Scientist: How does a small helical binder grip a surface where greasy leucine and methionine side chains lie among charged arginines and glutamates? The site belongs to a polyphosphate kinase-2-related domain-containing protein from Bacillales.

The target sequence: MLNRFRLHQSEEVDLSSFDPEETGGIESKDQIRAEYEDLQERLKELQDKLYAGKSHAVLIIFQGMDCSGKDGVIKKVLANLNPQGFRAESFKKPTADEAAHDFLWRTHKVMPAKGYMAAFNRSYYEDVLITRVHGLISDEEADRRLDHIRHFEALLLDNHVVIIKIFLHISPEFQLGKIRERLESPEKLWKFDMSDLQERRYWEEYRKAYEVALARSAKKRSPWYVVPANKRWFRDYLVLRIIVEELEALPLQYPTPEIDLAGLFDDRNDRRPEA

The starting 94-residue minibinder: SEERKEEAEELAEKINSHLQFLGELMENGNEEAEELLREMQELMIKALREKAGNPEDVSEIIEKLDEEDLEDVLEEMFRDPEFQEIMEKVDELS

Backbone model:
């Protein structure tokens, strides 16, 4: 099922071939309600095993056009995780301190430790997206940055970081509707960003920059998923399903006790643990 | 010019910061923040609509305005005494 949303390595990517209205043949969110609840419980169990076993770190990257729902999906899908083992990170325009370092520095220092999960709202991929679209770096430099990203992700993978990359795929019409909704509703105005009006005009440039980034960085061990995101209920369902299936493929285990439980509770053995 | 673009970005960042702060206060039930958000919305839409030639549909505003138009709008808003008063009230709440 998920294979149709997963990008395979070294393929050209044409985002126009992906329908942002796609729901995988599911007609309504009512049809997946029971499965969604089951997936939520499975994710909780997977996090418990991850946290206790400390065998892997989990990184989930969310990318997509403005208004694609990066923040919303993190809040909806990952809201019920144990906060001691999970955090969300957002990457906006670099601060002066961040800009004084290489483009990987600010994301590298907040990578999850073993036992932990992190969700990135935007990522180091911004440094081959917005910077490329606005001519802040040459195409040649963008290509070199993509090489650095591939090697950086390989380093993380070699150190037991699981990398799941999610591109939230929306239509330009959906984006327009979200911007309009934010401007027209005082209770949603805080989500509005004046730059969204400017950045929308570069839709085709962003689409092309994304197609290059996705094609160059989609690998079997660090996949990209193209998630249709015009329908919020399907977006949330598919993201949750992707995360659960990726984590279930890992050998996550609770730690094995070192205590001889049989001897500890043996009536024939009248011993107490010493202080 | 590049200087004008940088100034417009700074103005936009100030607006975005104030909007986010008011949104947090409104979610916690602050009625003054809700009123200020409504006032900011009205001024922002008025300035954007006027620059776009006064269309009724907000979608048409979003589609018509280019980068220079948005720079003009930001400069006009920050010269508007009513907008300055709102921004000062937001600063007093922080």
């Amino acid at each position: 099922m998920l294979n149709r949303f997963r990008l395979h390595q070294s393929e050209e990517v044409d985002l126009s071939s992906f329908d942002p209205e796609e729901t995988g043949g599911i007609e309504s969110k009512d049809q997946i309600r029971a499965e969604y609840e089951d997936l939520q419980e499975r994710l909780k169990e997977l996090q418990d095993k991850l946290y206790a076993g400390k065998s892997h770190a989990v990184l989930i990257i969310f990318q997509g056009m403005d208004c694609s729902g990066k923040d919303g999906v993190i809040k909806k899908v990952l809201a019920n995780l144990n906060p001691q083992g999970f955090r969300a990170e957002s990457f906006k325009k670099p601060t002066a301190d961040e800009a004084a370092h290489d483009f990987l520095w600010r994301t590298h220092k907040v990578m999850p430790a073993k036992g932990y999960m992190a969700a990135f709202n935007r990522s180091y991929y911004e440094d081959v997206l917005i910077t490329r679209v606005h001519g802040l770096i040459s195409d040649e430099e963008a290509d070199r940055r993509l090489d650095h990203i591939r090697h950086f992700e390989a380093l993380l993978l070699d150190n037991h970081v699981v990398i799941i990359k999610i591109f939230l795929h929306i239509s330009p019409e959906f984006q327009l509707g979200k911007i309009r909704e934010r401007l027209e509703s005082p209770e949603k105005l805080w989500k509005f960003d004046m730059s969204d009006l400017q950045e929308r005009r570069y839709w085709e440039e962003y689409r092309k920059a994304y197609e290059v980034a996705l094609a160059r960085s989609a690998k079997k061990r660090s996949p990209w998923y193209v998630v249709p995101a015009n329908k919020r209920w399907f977006r949330d369902y598919l993201v949750l399903r992707i995360i659960v299936e990726e984590l279930e493929a890992l050998p996550l285990q609770y730690p094995t006790p070192e205590i001889d439980l049989a001897g500890l509770f043996d009536d024939r053995n009248d011993r107490r643990p010493e202080a | 010019s590049e200087e004008r673009k940088e100034e417009a970005e700074e103005l936009a960042e100030k607006i975005n910061s104030h909007l986010q702060f008011l949104g947090e206060l409104m979610e916690n039930g602050n009625e003054e923040a809700e009123e200020l958000l409504r006032e900011m919305q009205e001024l922002m839409i008025k300035a954007l609509r006027e620059k776009a030639g006064n269309p009724e549909d907000v979608s048409e505003i979003i589609e018509k305005l280019d980068e220079e138009d948005l720079e003009d709008v930001l400069e006009e808003m920050f010269r508007d005494p009513e907008f300055q008063e709102i921004m000062e009230k937001v600063d007093e709440l922080s």

Colleague: It has to cover the greasy parts without leaving polar groups buried and unpaired. All structures and shifts in binding here are computed, and none is confirmed by measurement.

Scientist: What happens if the binder takes Q to M at position 41 and L to A at position 74?

Colleague: The modelled interaction gets far weaker, and the candidate cannot be placed reliably. Binder Q41 hydrogen-bonds to the backbone of target L183 and E184, which methionine's side chain cannot mimic. L74 rests on target M194, which alanine may not reach. Either loss could matter.

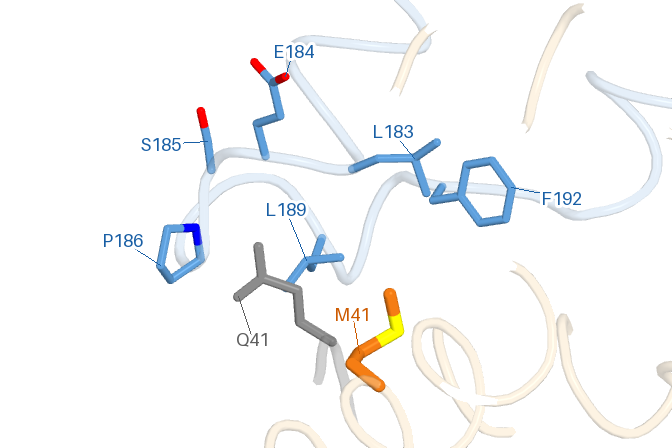
Q to M at position 41 beside target L183, E184, P186 and L189, with the old side chain gray, the new orange and the target blue. Throughout, dashed lines are the polar contacts of just the one model drawn; some don't hold up in repeat predictions, and the text doesn't count them.

Scientist: And L to I at position 65 with E to F at position 67?

Colleague: Predicted binding stays about level. Position 65 keeps its backbone hydrogen bond to target R201, and F67 reaches target Y202 as well as Q198. Binder E63 loses its salt bridge to target R200, perhaps cancelling any gain. The starting design stays.

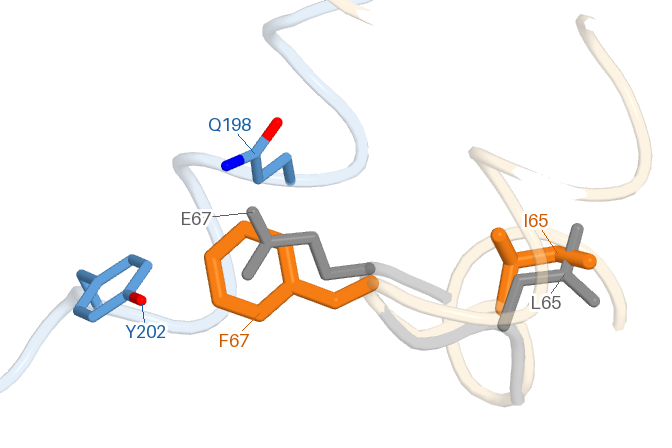
E to F at position 67 and L to I at position 65, with target Q198 and Y202.

Scientist: What about A to I at position 12 and S to D at position 59?

Colleague: The modelled interaction gets stronger, and both changes enter the best design so far. On the first helix, the larger I12 touches target S195 in addition to M194. On the third, D59 turns a hydrogen bond to target R180 into a salt bridge. Either may outweigh binder N16's lost bond to the M194 backbone.

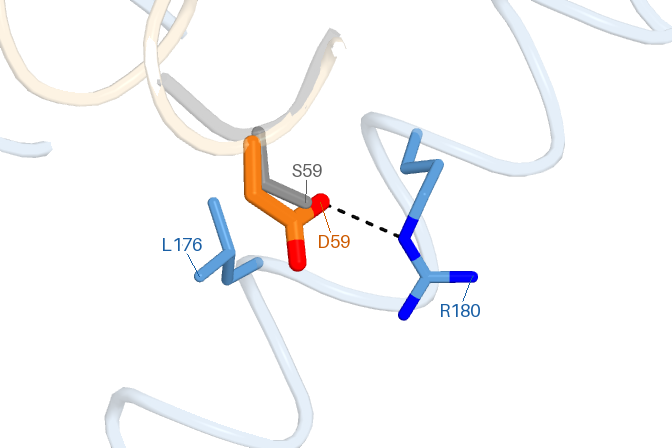
S to D at position 59, near target L176 and R180.

Scientist: Suppose we add R to M at position 38, L to R at position 65 and L to T at position 70?

Colleague: That leaves a much weaker modelled interaction and no trustworthy pose. Binder R38 lies against target P186, and L70 against L197 and Q198. Threonine may be too small and polar there, and R65 might repel target R201, but the effects cannot be separated.

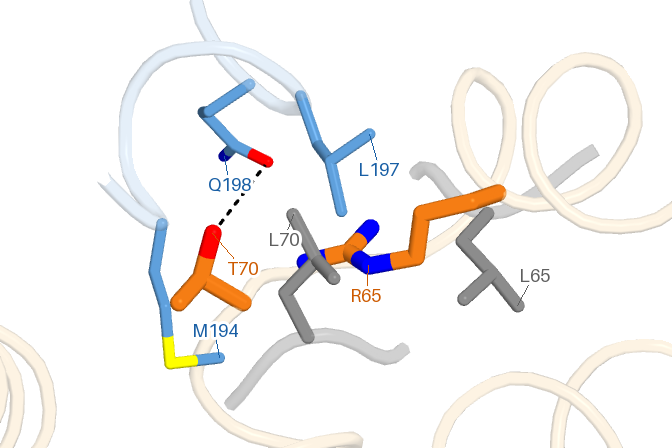
L to T at position 70 and L to R at position 65, with target M194, L197 and Q198.

Scientist: How do N to K at position 16, L to Y at position 19 and V to R at position 58 fare?

Colleague: Predicted binding weakens sharply, and the placement is uncertain. The original N16 hydrogen-bonds to target D193, L19 meets L189, and V58 sits on R180 and E184. All three replacements are larger, so crowding is plausible.

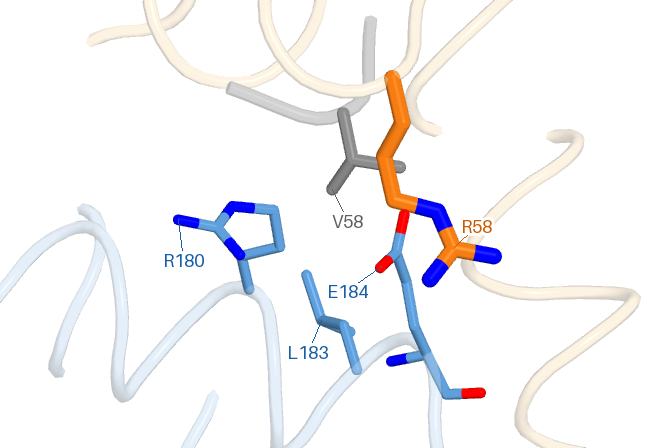
V to R at position 58, overlaid on the earlier design's pose, with target R180, L183 and E184.

Scientist: What of M to L at position 26 and L to D at position 37?

Colleague: The modelled interaction hardly shifts, and neither change is kept. M26's contact with target E187 and L37's with L189 give way to glancing touches, suggesting that these positions carry little load.

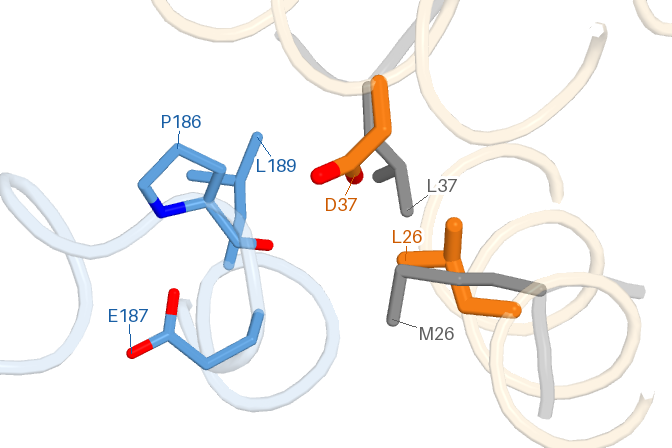
L to D at position 37 and M to L at position 26, with target P186, E187 and L189.

Scientist: And I to S at position 12 with D to Y at position 59?

Colleague: This candidate's modelled interaction is far weaker. Serine only grazes target M194 and S195, while tyrosine keeps L176 but forfeits the R180 salt bridge. That fits a need for nonpolar bulk at 12, negative charge at 59, or both.

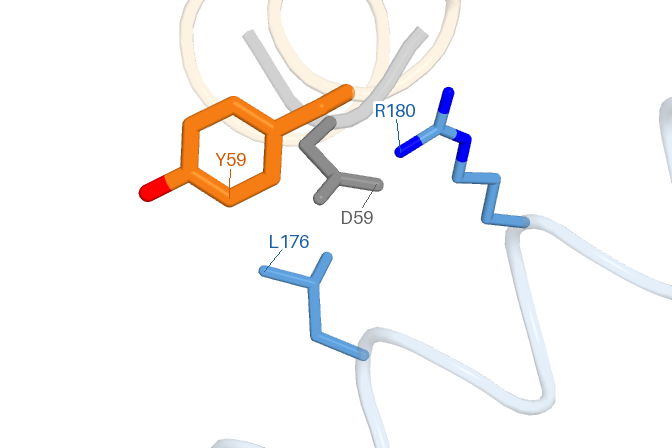
D to Y at position 59, beside target L176 and R180.

Scientist: What follows from L to Y at position 19 and M to S at position 77?

Colleague: A large drop in predicted binding, with no dependable pose. Tyrosine may fit poorly where leucine meets target L189. Binder M77 only brushes target M194, though it could also support the binder's fold.

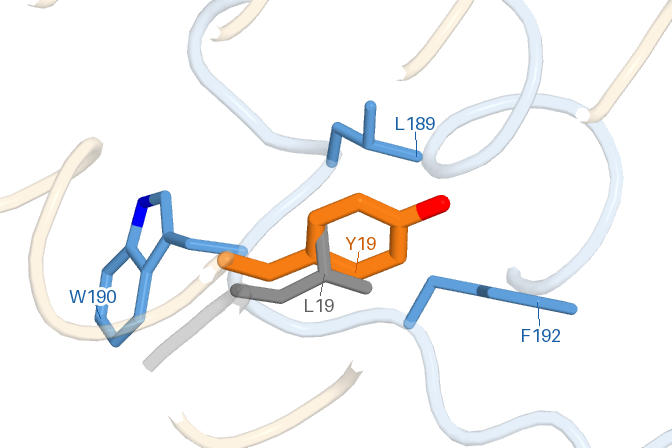
L to Y at position 19, near target L189, W190 and F192.

Scientist: How about I to M at position 45 and D to Q at position 59?

Colleague: The modelled interaction weakens greatly. Position 45 loosens against target L183, neutral Q59 finds no lasting partner, and binder E63 loses L176 and R200. Both candidates that replace D59 lose the R180 salt bridge and fare badly, hinting that the charge matters, although neither isolates it.

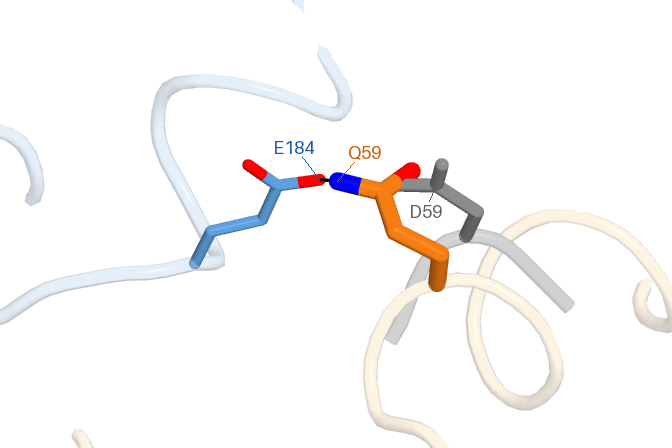
D to Q at position 59, with the old binder overlaid on the new pose, near target E184.

Scientist: What do I to K at position 62 and L to Y at position 65 do?

Colleague: They make the modelled interaction far weaker and leave the pose unresolved. Binder I62 nestles among target L176, I179, R180 and L197, so lysine would probably bury a positive charge beside an arginine. The loop tyrosine's share is unknown.

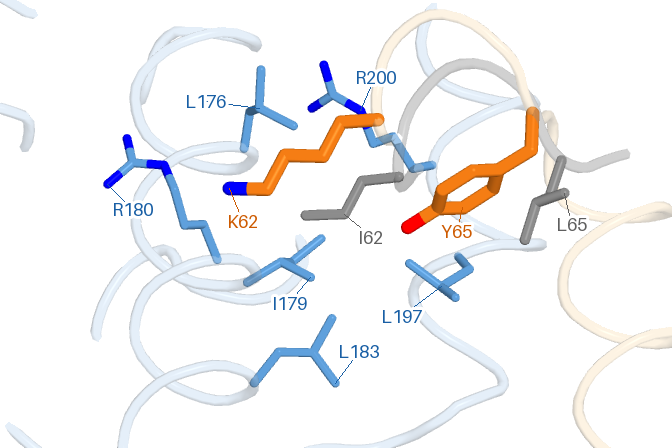
I to K at position 62 and L to Y at position 65, overlaid on the earlier design's pose, with target L176, I179, R180 and L197.

Scientist: And E to A at position 9, E to Y at position 34 and L to I at position 70?

Colleague: Together they strengthen the modelled interaction, so all three join the best design so far. Y34 lies against target P186, where glutamate has no stable contact, and aromatic rings often suit proline. I70 adds target M194 to L197 and Q198, while A9 gives up a faint touch on target K93. The added packing is a likely reason, but no single change can take the credit.

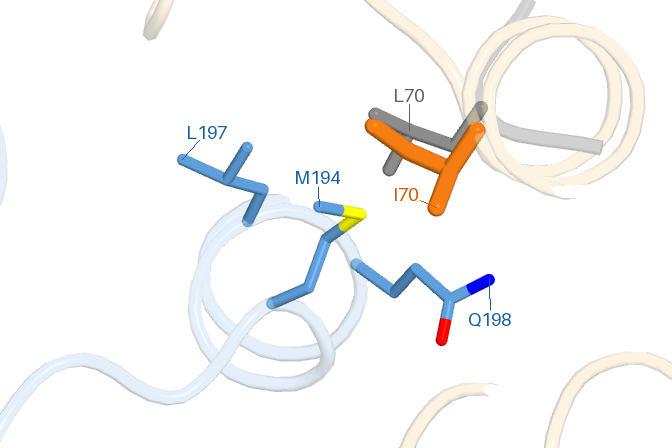
L to I at position 70, among target M194, L197 and Q198.

Scientist: From there, what about L to Y at position 19 with L to F at position 65?

Colleague: Predicted binding becomes much weaker. F65 keeps the backbone bond and gains target M194, L197 and Q198, but Y19 loses L189, and binder I12 and N16 lose their partners too. The first helix seems to be dislodged. Every candidate with Y19 suffers, though always alongside other changes.

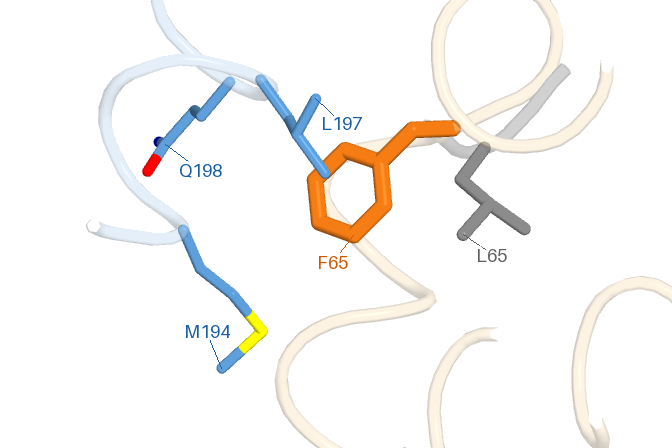
L to F at position 65, with target M194, L197 and Q198.

Scientist: What comes of Q to N at position 41 and E to F at position 67?

Colleague: A weaker modelled interaction. The shorter amide still bonds to the backbone of target L183 but loses E184 and P186. F67 again adds target Y202, as in an earlier level candidate, so suspicion falls on asparagine's reach.

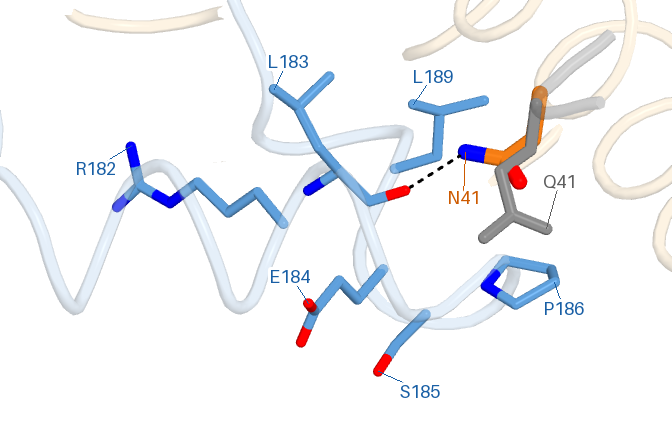
Q to N at position 41, beside target L183, E184, P186 and L189.

Scientist: And I to L at position 45 with D to S at position 66?

Colleague: The modelled interaction is essentially unchanged, and the candidate is set aside. Position 45 lets go of target L183, and 66 now only skims R201, so both contacts look dispensable.

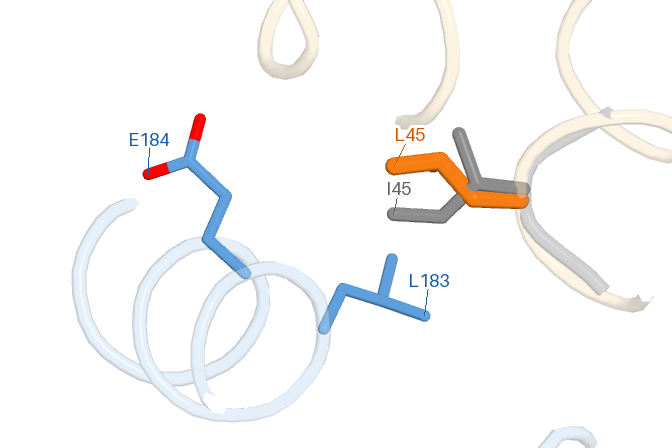
I to L at position 45, near target L183 and E184.

Scientist: What about Q to Y at position 20, E to M at position 27 and I to Q at position 62?

Colleague: Predicted binding falls steeply, without a credible pose. Binder Q20 and E27 only graze target W190, so the likelier cause is a polar amide in I62's largely greasy pocket, echoing the lysine candidate.

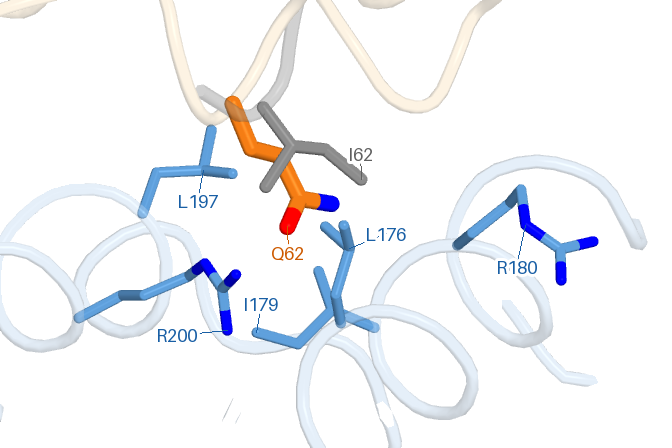
I to Q at position 62, among target L176, I179, R180 and L197.

Scientist: And N to A at position 16, Q to N at position 41 and L to P at position 43?

Colleague: The modelled interaction gets far weaker, and no placement is convincing. Alanine cannot make N16's bond to target D193, and N41 shortens the amide that reaches the target's backbone. Binder L43 has no regular target contact, but proline could break the second helix.

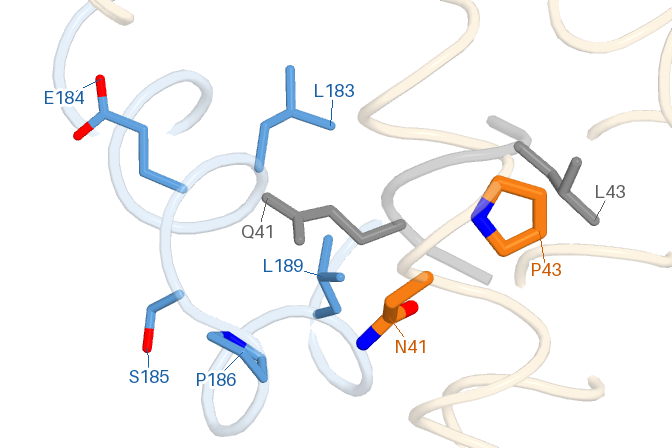
Q to N at position 41 and L to P at position 43, with target L183, E184, P186 and L189.

Scientist: Which design is best overall?

Colleague: The one carrying A9, I12, Y34, D59 and I70. Its modelled interaction is stronger than the start's, and its interface is confidently predicted.

Its sequence: SEERKEEAAELIEKINSHLQFLGELMENGNEEAYELLREMQELMIKALREKAGNPEDVDEIIEKLDEEDIEDVLEEMFRDPEFQEIMEKVDELS

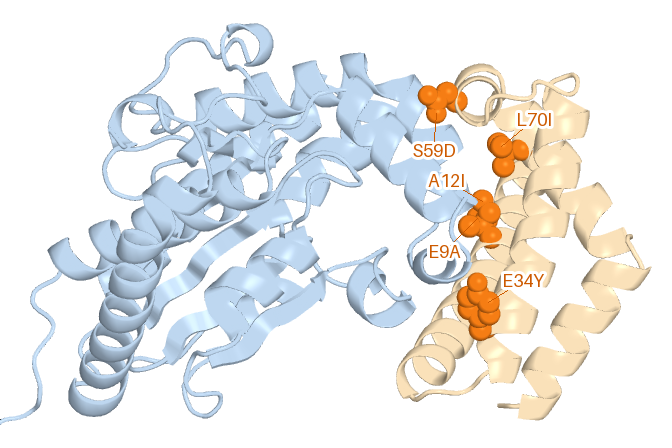
The final complex, with the target pale blue, the binder pale orange and side chains that differ from the start as orange spheres.

Scientist: So what does this target want from a binder?

Colleague: The predictions favor aliphatic side chains over its greasy patches: binder I62 among target L176, I179 and L197, L19 on L189, and I12, I70 and L74 around M194. They also favor matched polar partners: glutamine at 41 for the target's backbone, asparagine at 16 for D193, and aspartate at 59 for R180. A tyrosine at 34 may help by covering target P186.

They disfavor charged or polar residues at 62, tyrosine at 19, a shorter or nonpolar side chain at 41, loss of the charge at 59, small residues at 12, 70 or 74, and proline within the second helix. Because the changes always come in groups, each of these preferences remains an inference.